# Minibinder variants against human proteasome subunit beta type-3

Proteasome subunit beta type-3 is a non-catalytic component of the 20S proteasome core. The site considered here spans helices, strands and loops, mixing hydrophobic patches with several acidic side chains.

Target sequence: SIMSYNGGAVMAMKGKNCVAIAADRRFGIQAQMVTTDFQKIFPMGDRLYIGLAGLATDVQTVAQRLKFRLNLYELKEGRQIKPYTLMSMVANLLYEKRFGPYYTEPVIAGLDPKTFKPFICSLDLIGCPMVTDDFVVSGTCAEQMYGMCESLWEPNMDPDHLFETISQAMLNAVDRDAVSGMGVIVHIIEKDKITTRTLKARMD

Starting minibinder (88 residues): GRRDLERAVRRFRALADAGIDTPEVVDDTALAAHAAIAEGDPELARQLMAILARYEDGPYGELVRLQLSIKQRMYRQMRWQERRRAAQ

Backbone model:
């Protein structure tokens, strides 16, 4: 599958007054690992992030095109974009290319810039969105990630619990995927702070 | 709503039965399947995913198989969410 050419994993979870987003660090070409510091999570606002898994060139292109659209939006509106509006912007970008799509499945996680209400969603490669109250996953080990999330996710997790949960889910899922891993980065997003941690992964 | 999804099932089934496989019809079938999952309607979601699956050997089969894989995972999460809410 074209989605597994480079590999990769992205996940987001909703907690109580917080959200988490995590991604692996691997960039590979099929079975061959190339780097372990490949960026898949991109800031879109003070408390708003997007994760992009899939074909690495499309990840980079979509990130760049979203940043351009976001900059124009914020210049015109004079305010930070709301998470639902970012979702619509991403959907529009992907839908424009639906007959020759970007091979990426975005994950959005953040807090509303005024109310701080948590928001997560995913989109498929043609821009169809799915807003959830629990978790969203994207990547080559999506089945493993869903299984871990179903086992570990609880409503109303505080930030420390959320960190432990998403970290355990990501590390276990990527360990079972030959084309994901080589480190995991986790962002825990709260009203007054964002905590970023890099997790060690197996070096094989 | 659900009445719109029921009409979509009838329409897209009829188009598939007629052998119509334009990119627009394939794409709209995938969008309808996604909408059924988002509405939390497992029966209509299954029907629309089954209609979409009829295109997997056609000219857009690689994209169709990828979209079905994505919809199957979202469908699994929808069913998990239902079980969790019913237990509360």

Binder helix 2 lies along target Y95, R98, F99 and C128 to M130, while binder helix 4 runs from target M3 and L125 to E150 and W153. Nothing here is measured in a lab: both the structures and the effects of mutations are computed. Each variant is built on, and compared with, the best design so far.

## L63I

L63I, in helix 4, is a predicted loss. Leucine rests against target L125, whereas isoleucine meets target P101 instead, and binder L66 also loses touch with L125. The branched shape may fit this hydrophobic patch less well, and leucine stays.

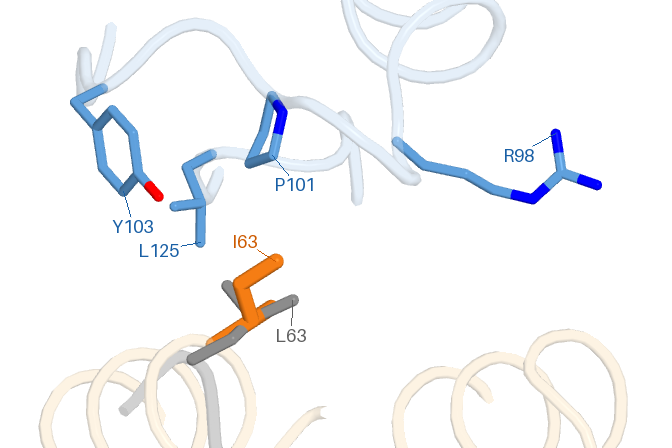
L63I near target R98, P101, Y103 and L125, with the old side chain gray, the new one orange and target residues blue. Dashes in these pictures mark polar contacts in a single prediction; the text counts only contacts that most of the models share.

## P23F/E62V/R76K

The predicted effect of P23F/E62V/R76K is strongly negative. Beforehand, binder P23 touches target F99, binder E62 grazes target I2, and binder R76 forms salt bridges with target E143 and E150. Afterwards the binder cannot be placed reliably, so the loss cannot be traced to a particular contact or mutation.

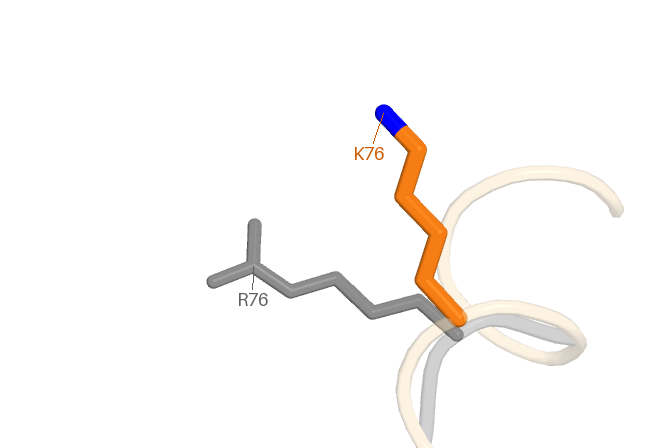
R76K, with the old binder laid onto the new pose and no target residue close enough to draw.

## Q77Y

Q77Y, in helix 4, is predicted to be harmless. Tyrosine keeps glutamine's hydrogen bond to target D134 and adds contact with target M130 and T132, but gives up the bond to the target F135 backbone. Extra packing may offset the missing bond. With no advantage, it is not carried forward.

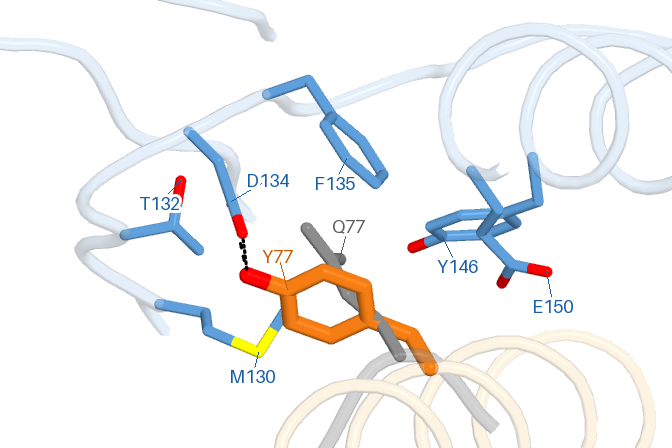
Q77Y among target M130, T132, D134, F135 and Y146.

## D27V

D27V, in helix 2, brings a large predicted gain and gives the new best design so far. Aspartate forms a salt bridge with target R98 and touches target F99; valine lies against both. Binder Q67 also gains a hydrogen bond to target D124. In this background, a compact nonpolar side chain may help the binder seat better as a whole.

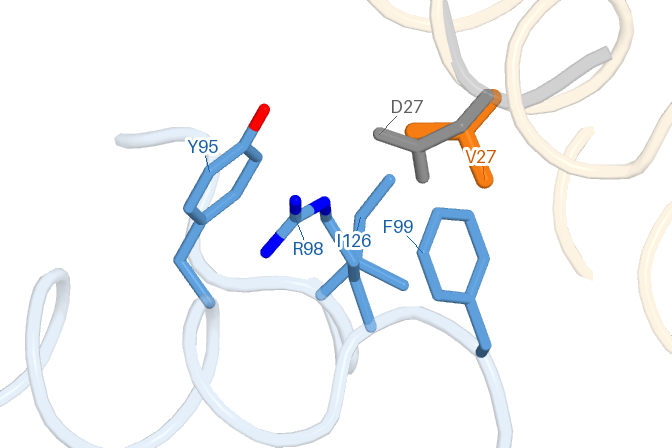
D27V beside target Y95, R98, F99 and I126.

## W80R

With W80R, late in helix 4, the modelled interface holds about level. Tryptophan covers target D134, F135, E150 and W153, while arginine keeps the F135 contact and forms a salt bridge with D134. Charge pairing may compensate for the smaller footprint. Tryptophan is retained.

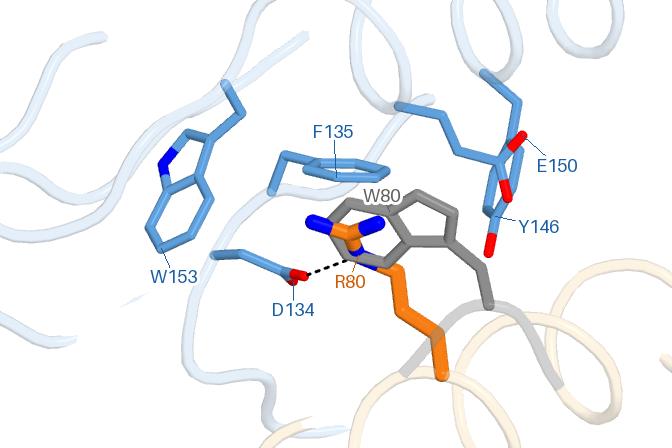
W80R with target D134, F135, E150 and W153.

## L66V

The modelled interface improves with L66V, which is carried forward. At this helix 4 position, both side chains contact target M3, Y103 and L125. The smaller valine may let its neighbours settle closer, since binder E62 now meets target I2 and binder Q67 meets target L125.

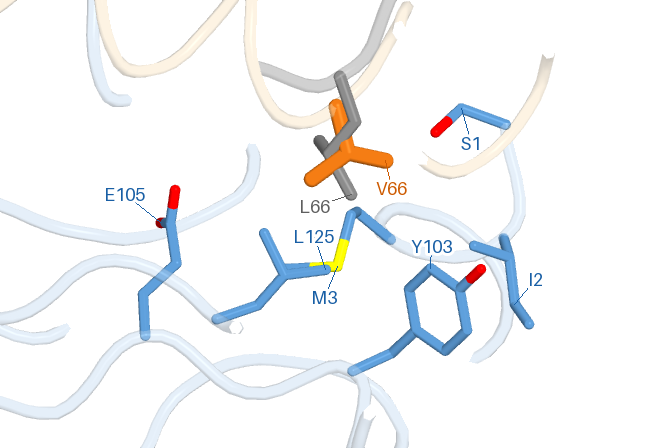
L66V near target I2, M3, Y103 and L125.

## L31I

L31I, in helix 2, has a neutral predicted effect and is not kept. Leucine touches target Y95 and C128, and isoleucine reaches only C128. The Y95 contact therefore seems dispensable in this design.

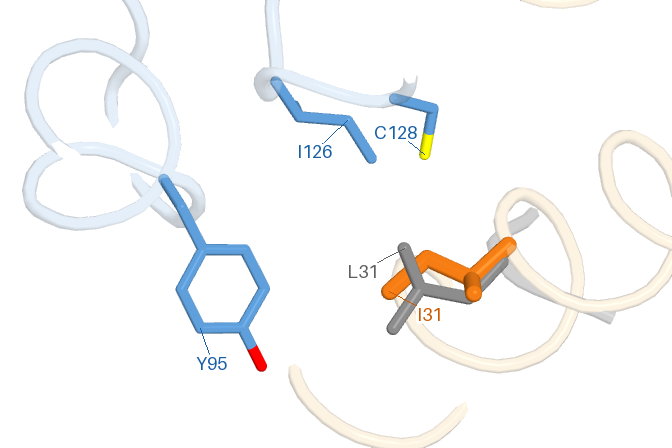
L31I alongside target Y95, I126 and C128.

## E24Y/V27E/K71N

E24Y/V27E/K71N is predicted to be very harmful. It replaces binder E24 and V27, which both touch target F99, and binder K71, which forms a salt bridge with target D124. No dependable arrangement of the complex emerges. Disturbing both helices at once may be responsible, but the individual contributions are unresolved.

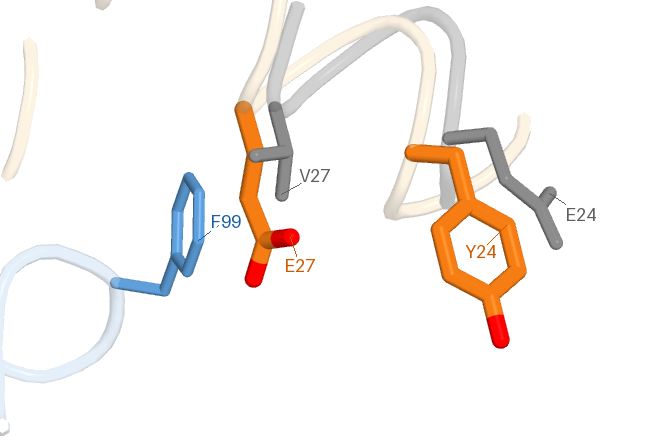
V27E and E24Y near target F99, with the old binder laid onto the new pose.

## Q81H

Q81H yields neither a predicted gain nor a loss. Near the end of helix 4, histidine hydrogen-bonds to target D134 just as glutamine does, suggesting that either donor serves. Glutamine remains.

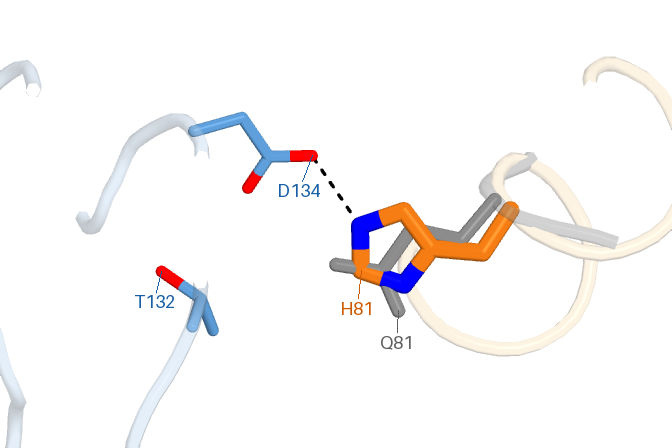
Q81H next to target T132 and D134.

## A38V/Q67L/M74Q

Together, A38V/Q67L/M74Q are predicted to be helpful, and all three join the best design so far. Binder L67 gives up glutamine's hydrogen bond to target D124 but lies against target D124, L125 and I126, a largely hydrophobic stretch that plausibly suits leucine. Binder positions 38 and 74 touch target M130 both before and after. No single mutation can be given the credit.

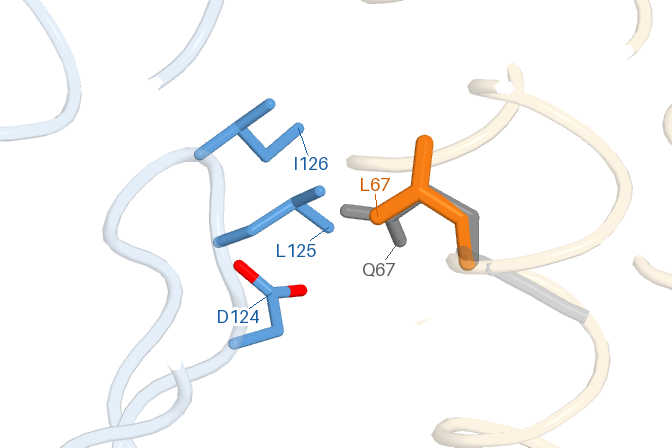
Q67L against target D124, L125 and I126.

## R76K/Q77I/W80N

The modelled interface deteriorates with R76K/Q77I/W80N, all in helix 4. Lysine keeps the salt bridge to target E143 but not to target E150. Isoleucine cannot make glutamine's hydrogen bonds to target D134 and F135, and asparagine leaves those residues too, bonding to target Y146 and E150. The new bonds apparently fail to make up for what the group removes.

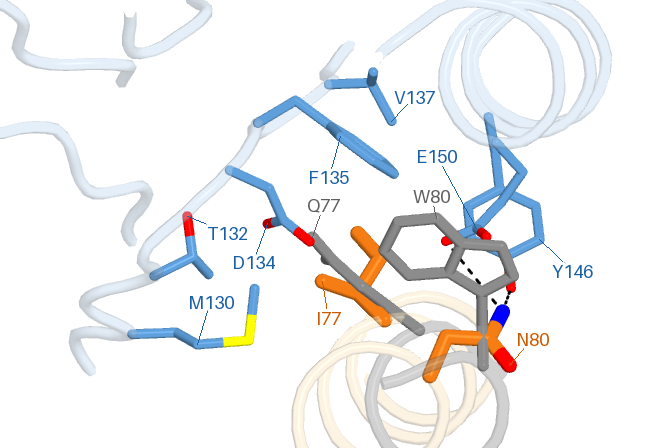
Q77I and W80N among target M130, D134, F135, Y146 and E150.

## V27E

On its own, V27E is a predicted loss. Glutamate keeps valine's contacts with target R98 and F99, adding a salt bridge to R98 and a hydrogen bond to target Y95. However, binder E24, L31 and H34 lose contact with target F99, Y95 and M130, respectively. The longer side chain may shift helix 2.

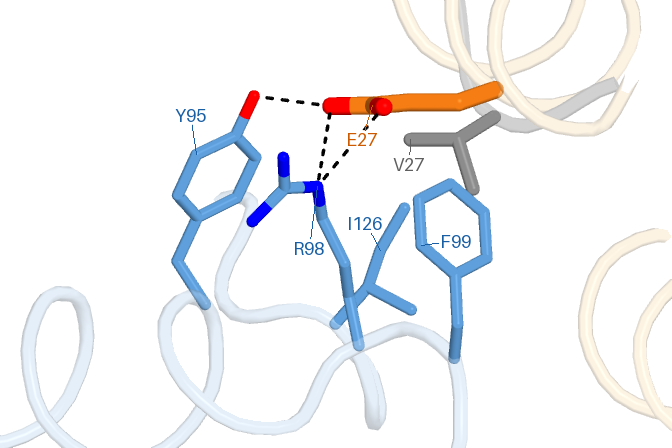
V27E with target Y95, R98 and F99.

## V27D

V27D restores the starting residue and is predicted to be harmless, though valine is kept. Like glutamate, aspartate pairs with target R98 and hydrogen-bonds to target Y95, but its shorter side chain may be easier to accommodate. Valine's large earlier advantage thus seems to depend on the rest of the binder, which has since changed. The contacts do not establish why.

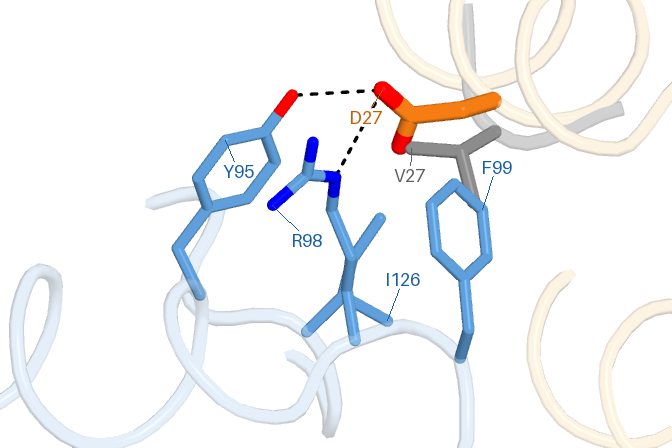
V27D with target Y95, R98 and F99.

## Q74Y

The predicted effect of Q74Y, in helix 4, is neutral, so glutamine stays. Tyrosine still touches target M130 and adds hydrogen bonds to target S122 and the target D124 backbone. Binder H34 and V38 both lose contact with M130, which may cancel the benefit.

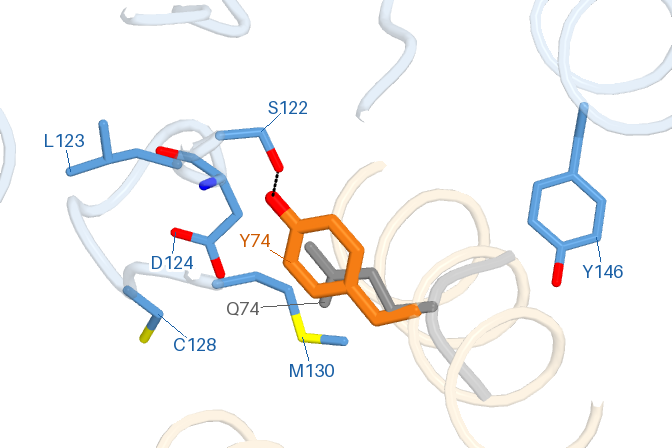
Q74Y near target S122, D124 and M130.

## H34M

H34M, in helix 2, causes a large predicted loss. Methionine preserves the contacts with target C128 and M130 but cannot donate histidine's hydrogen bond to the target P129 backbone. That bond may help position the helix, as binder L31 also loses target Y95 and binder V38 loses target M130.

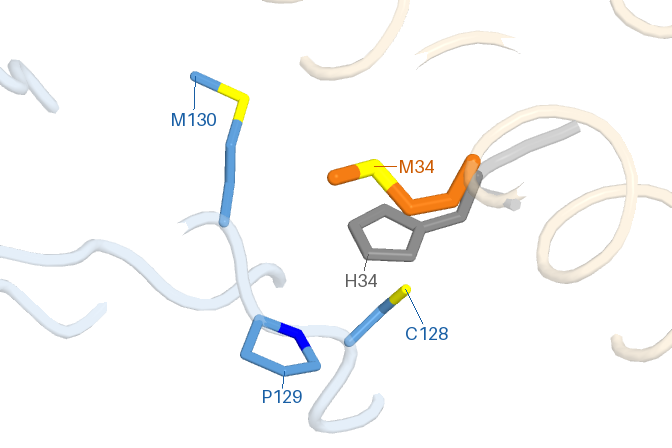
H34M beside target C128, P129 and M130.

## V27M/H34W/Q74L

With V27M/H34W/Q74L, the modelled interface deteriorates sharply. Binder M27 additionally reaches target I126, and binder L74 stays against target M130. Binder W34 loses M130 yet retains the bond to the target P129 backbone, so that bond alone is not enough. Added bulk may disturb the fit, since binder E24, L63 and V66 also lose contacts, but no mutation is isolated here.

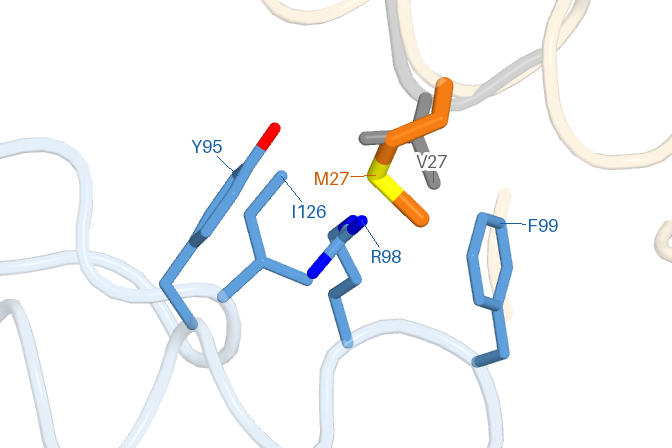
V27M among target Y95, R98, F99 and I126.

## Y60E/I70F/A86E

Y60E/I70F/A86E is predicted to be harmful. Binder loop position 60 loses its faint contact with target F99, and position 86 has no lasting target contact either way. In helix 4, binder F70 keeps isoleucine's contact with target D124 but trades target E105 for S122, L123 and M130. Binder H34 loses its M130 contact and its bond to target P129. Crowding by the new ring is one possible cause, though the mutations are not tested separately.

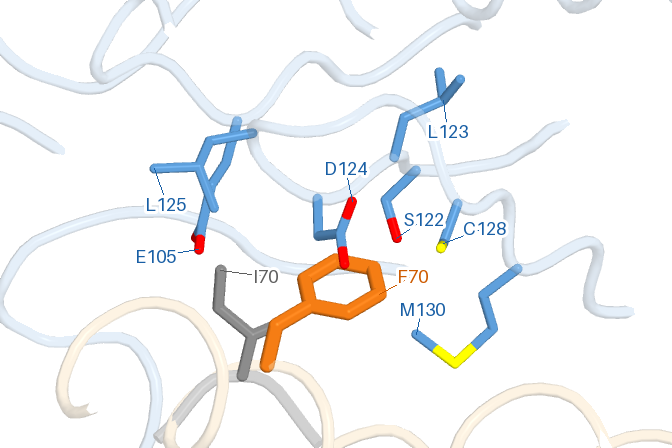
I70F near target E105, S122, L123, D124 and M130.

## Overall best design

The best design carries D27V/A38V/L66V/Q67L/M74Q. It represents a large predicted gain over the start, and its interface is modelled with confidence.

Final sequence: GRRDLERAVRRFRALADAGIDTPEVVVDTALAAHAAIVEGDPELARQLMAILARYEDGPYGELVRVLLSIKQRQYRQMRWQERRRAAQ

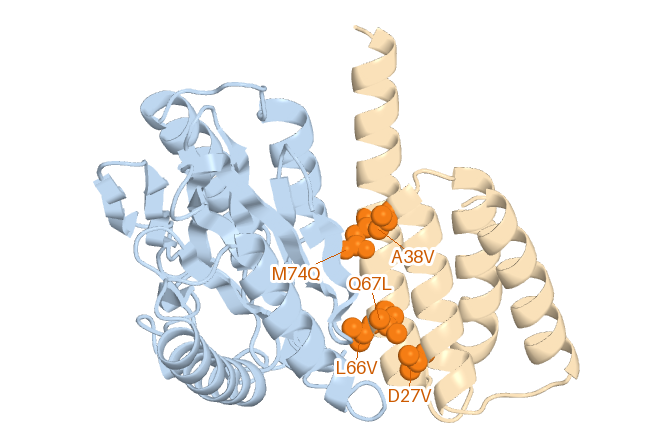
The final complex, with the target pale blue, the binder pale orange and side chains that differ from the start shown as orange spheres.

## What this target wants from a binder

On binder helix 2, the predictions favor histidine at 34, which combines a hydrogen bond to the target P129 backbone with contact to target C128 and M130. They also favor a short side chain at 27, facing target R98 and F99: valine suits both backgrounds tested, while aspartate matches it only in the later one.

On binder helix 4, the favored design places aliphatic L63, V66, L67 and I70 around target D124 to I126. Binder K71, R73 and R76 then pair with acidic target D124, E105, E143 and E150, although their individual importance is untested. Around target D134 there is latitude, with glutamine or tyrosine at binder position 77, tryptophan or arginine at 80, and glutamine or histidine at 81.

The predictions argue against methionine at 34, glutamate at 27 and isoleucine at 63. Less directly, they disfavor combinations that add bulk near target M130 or strip polar contacts from helix 4. An extra hydrogen bond or salt bridge does not guarantee a predicted gain, particularly when neighbouring contacts are lost along the way.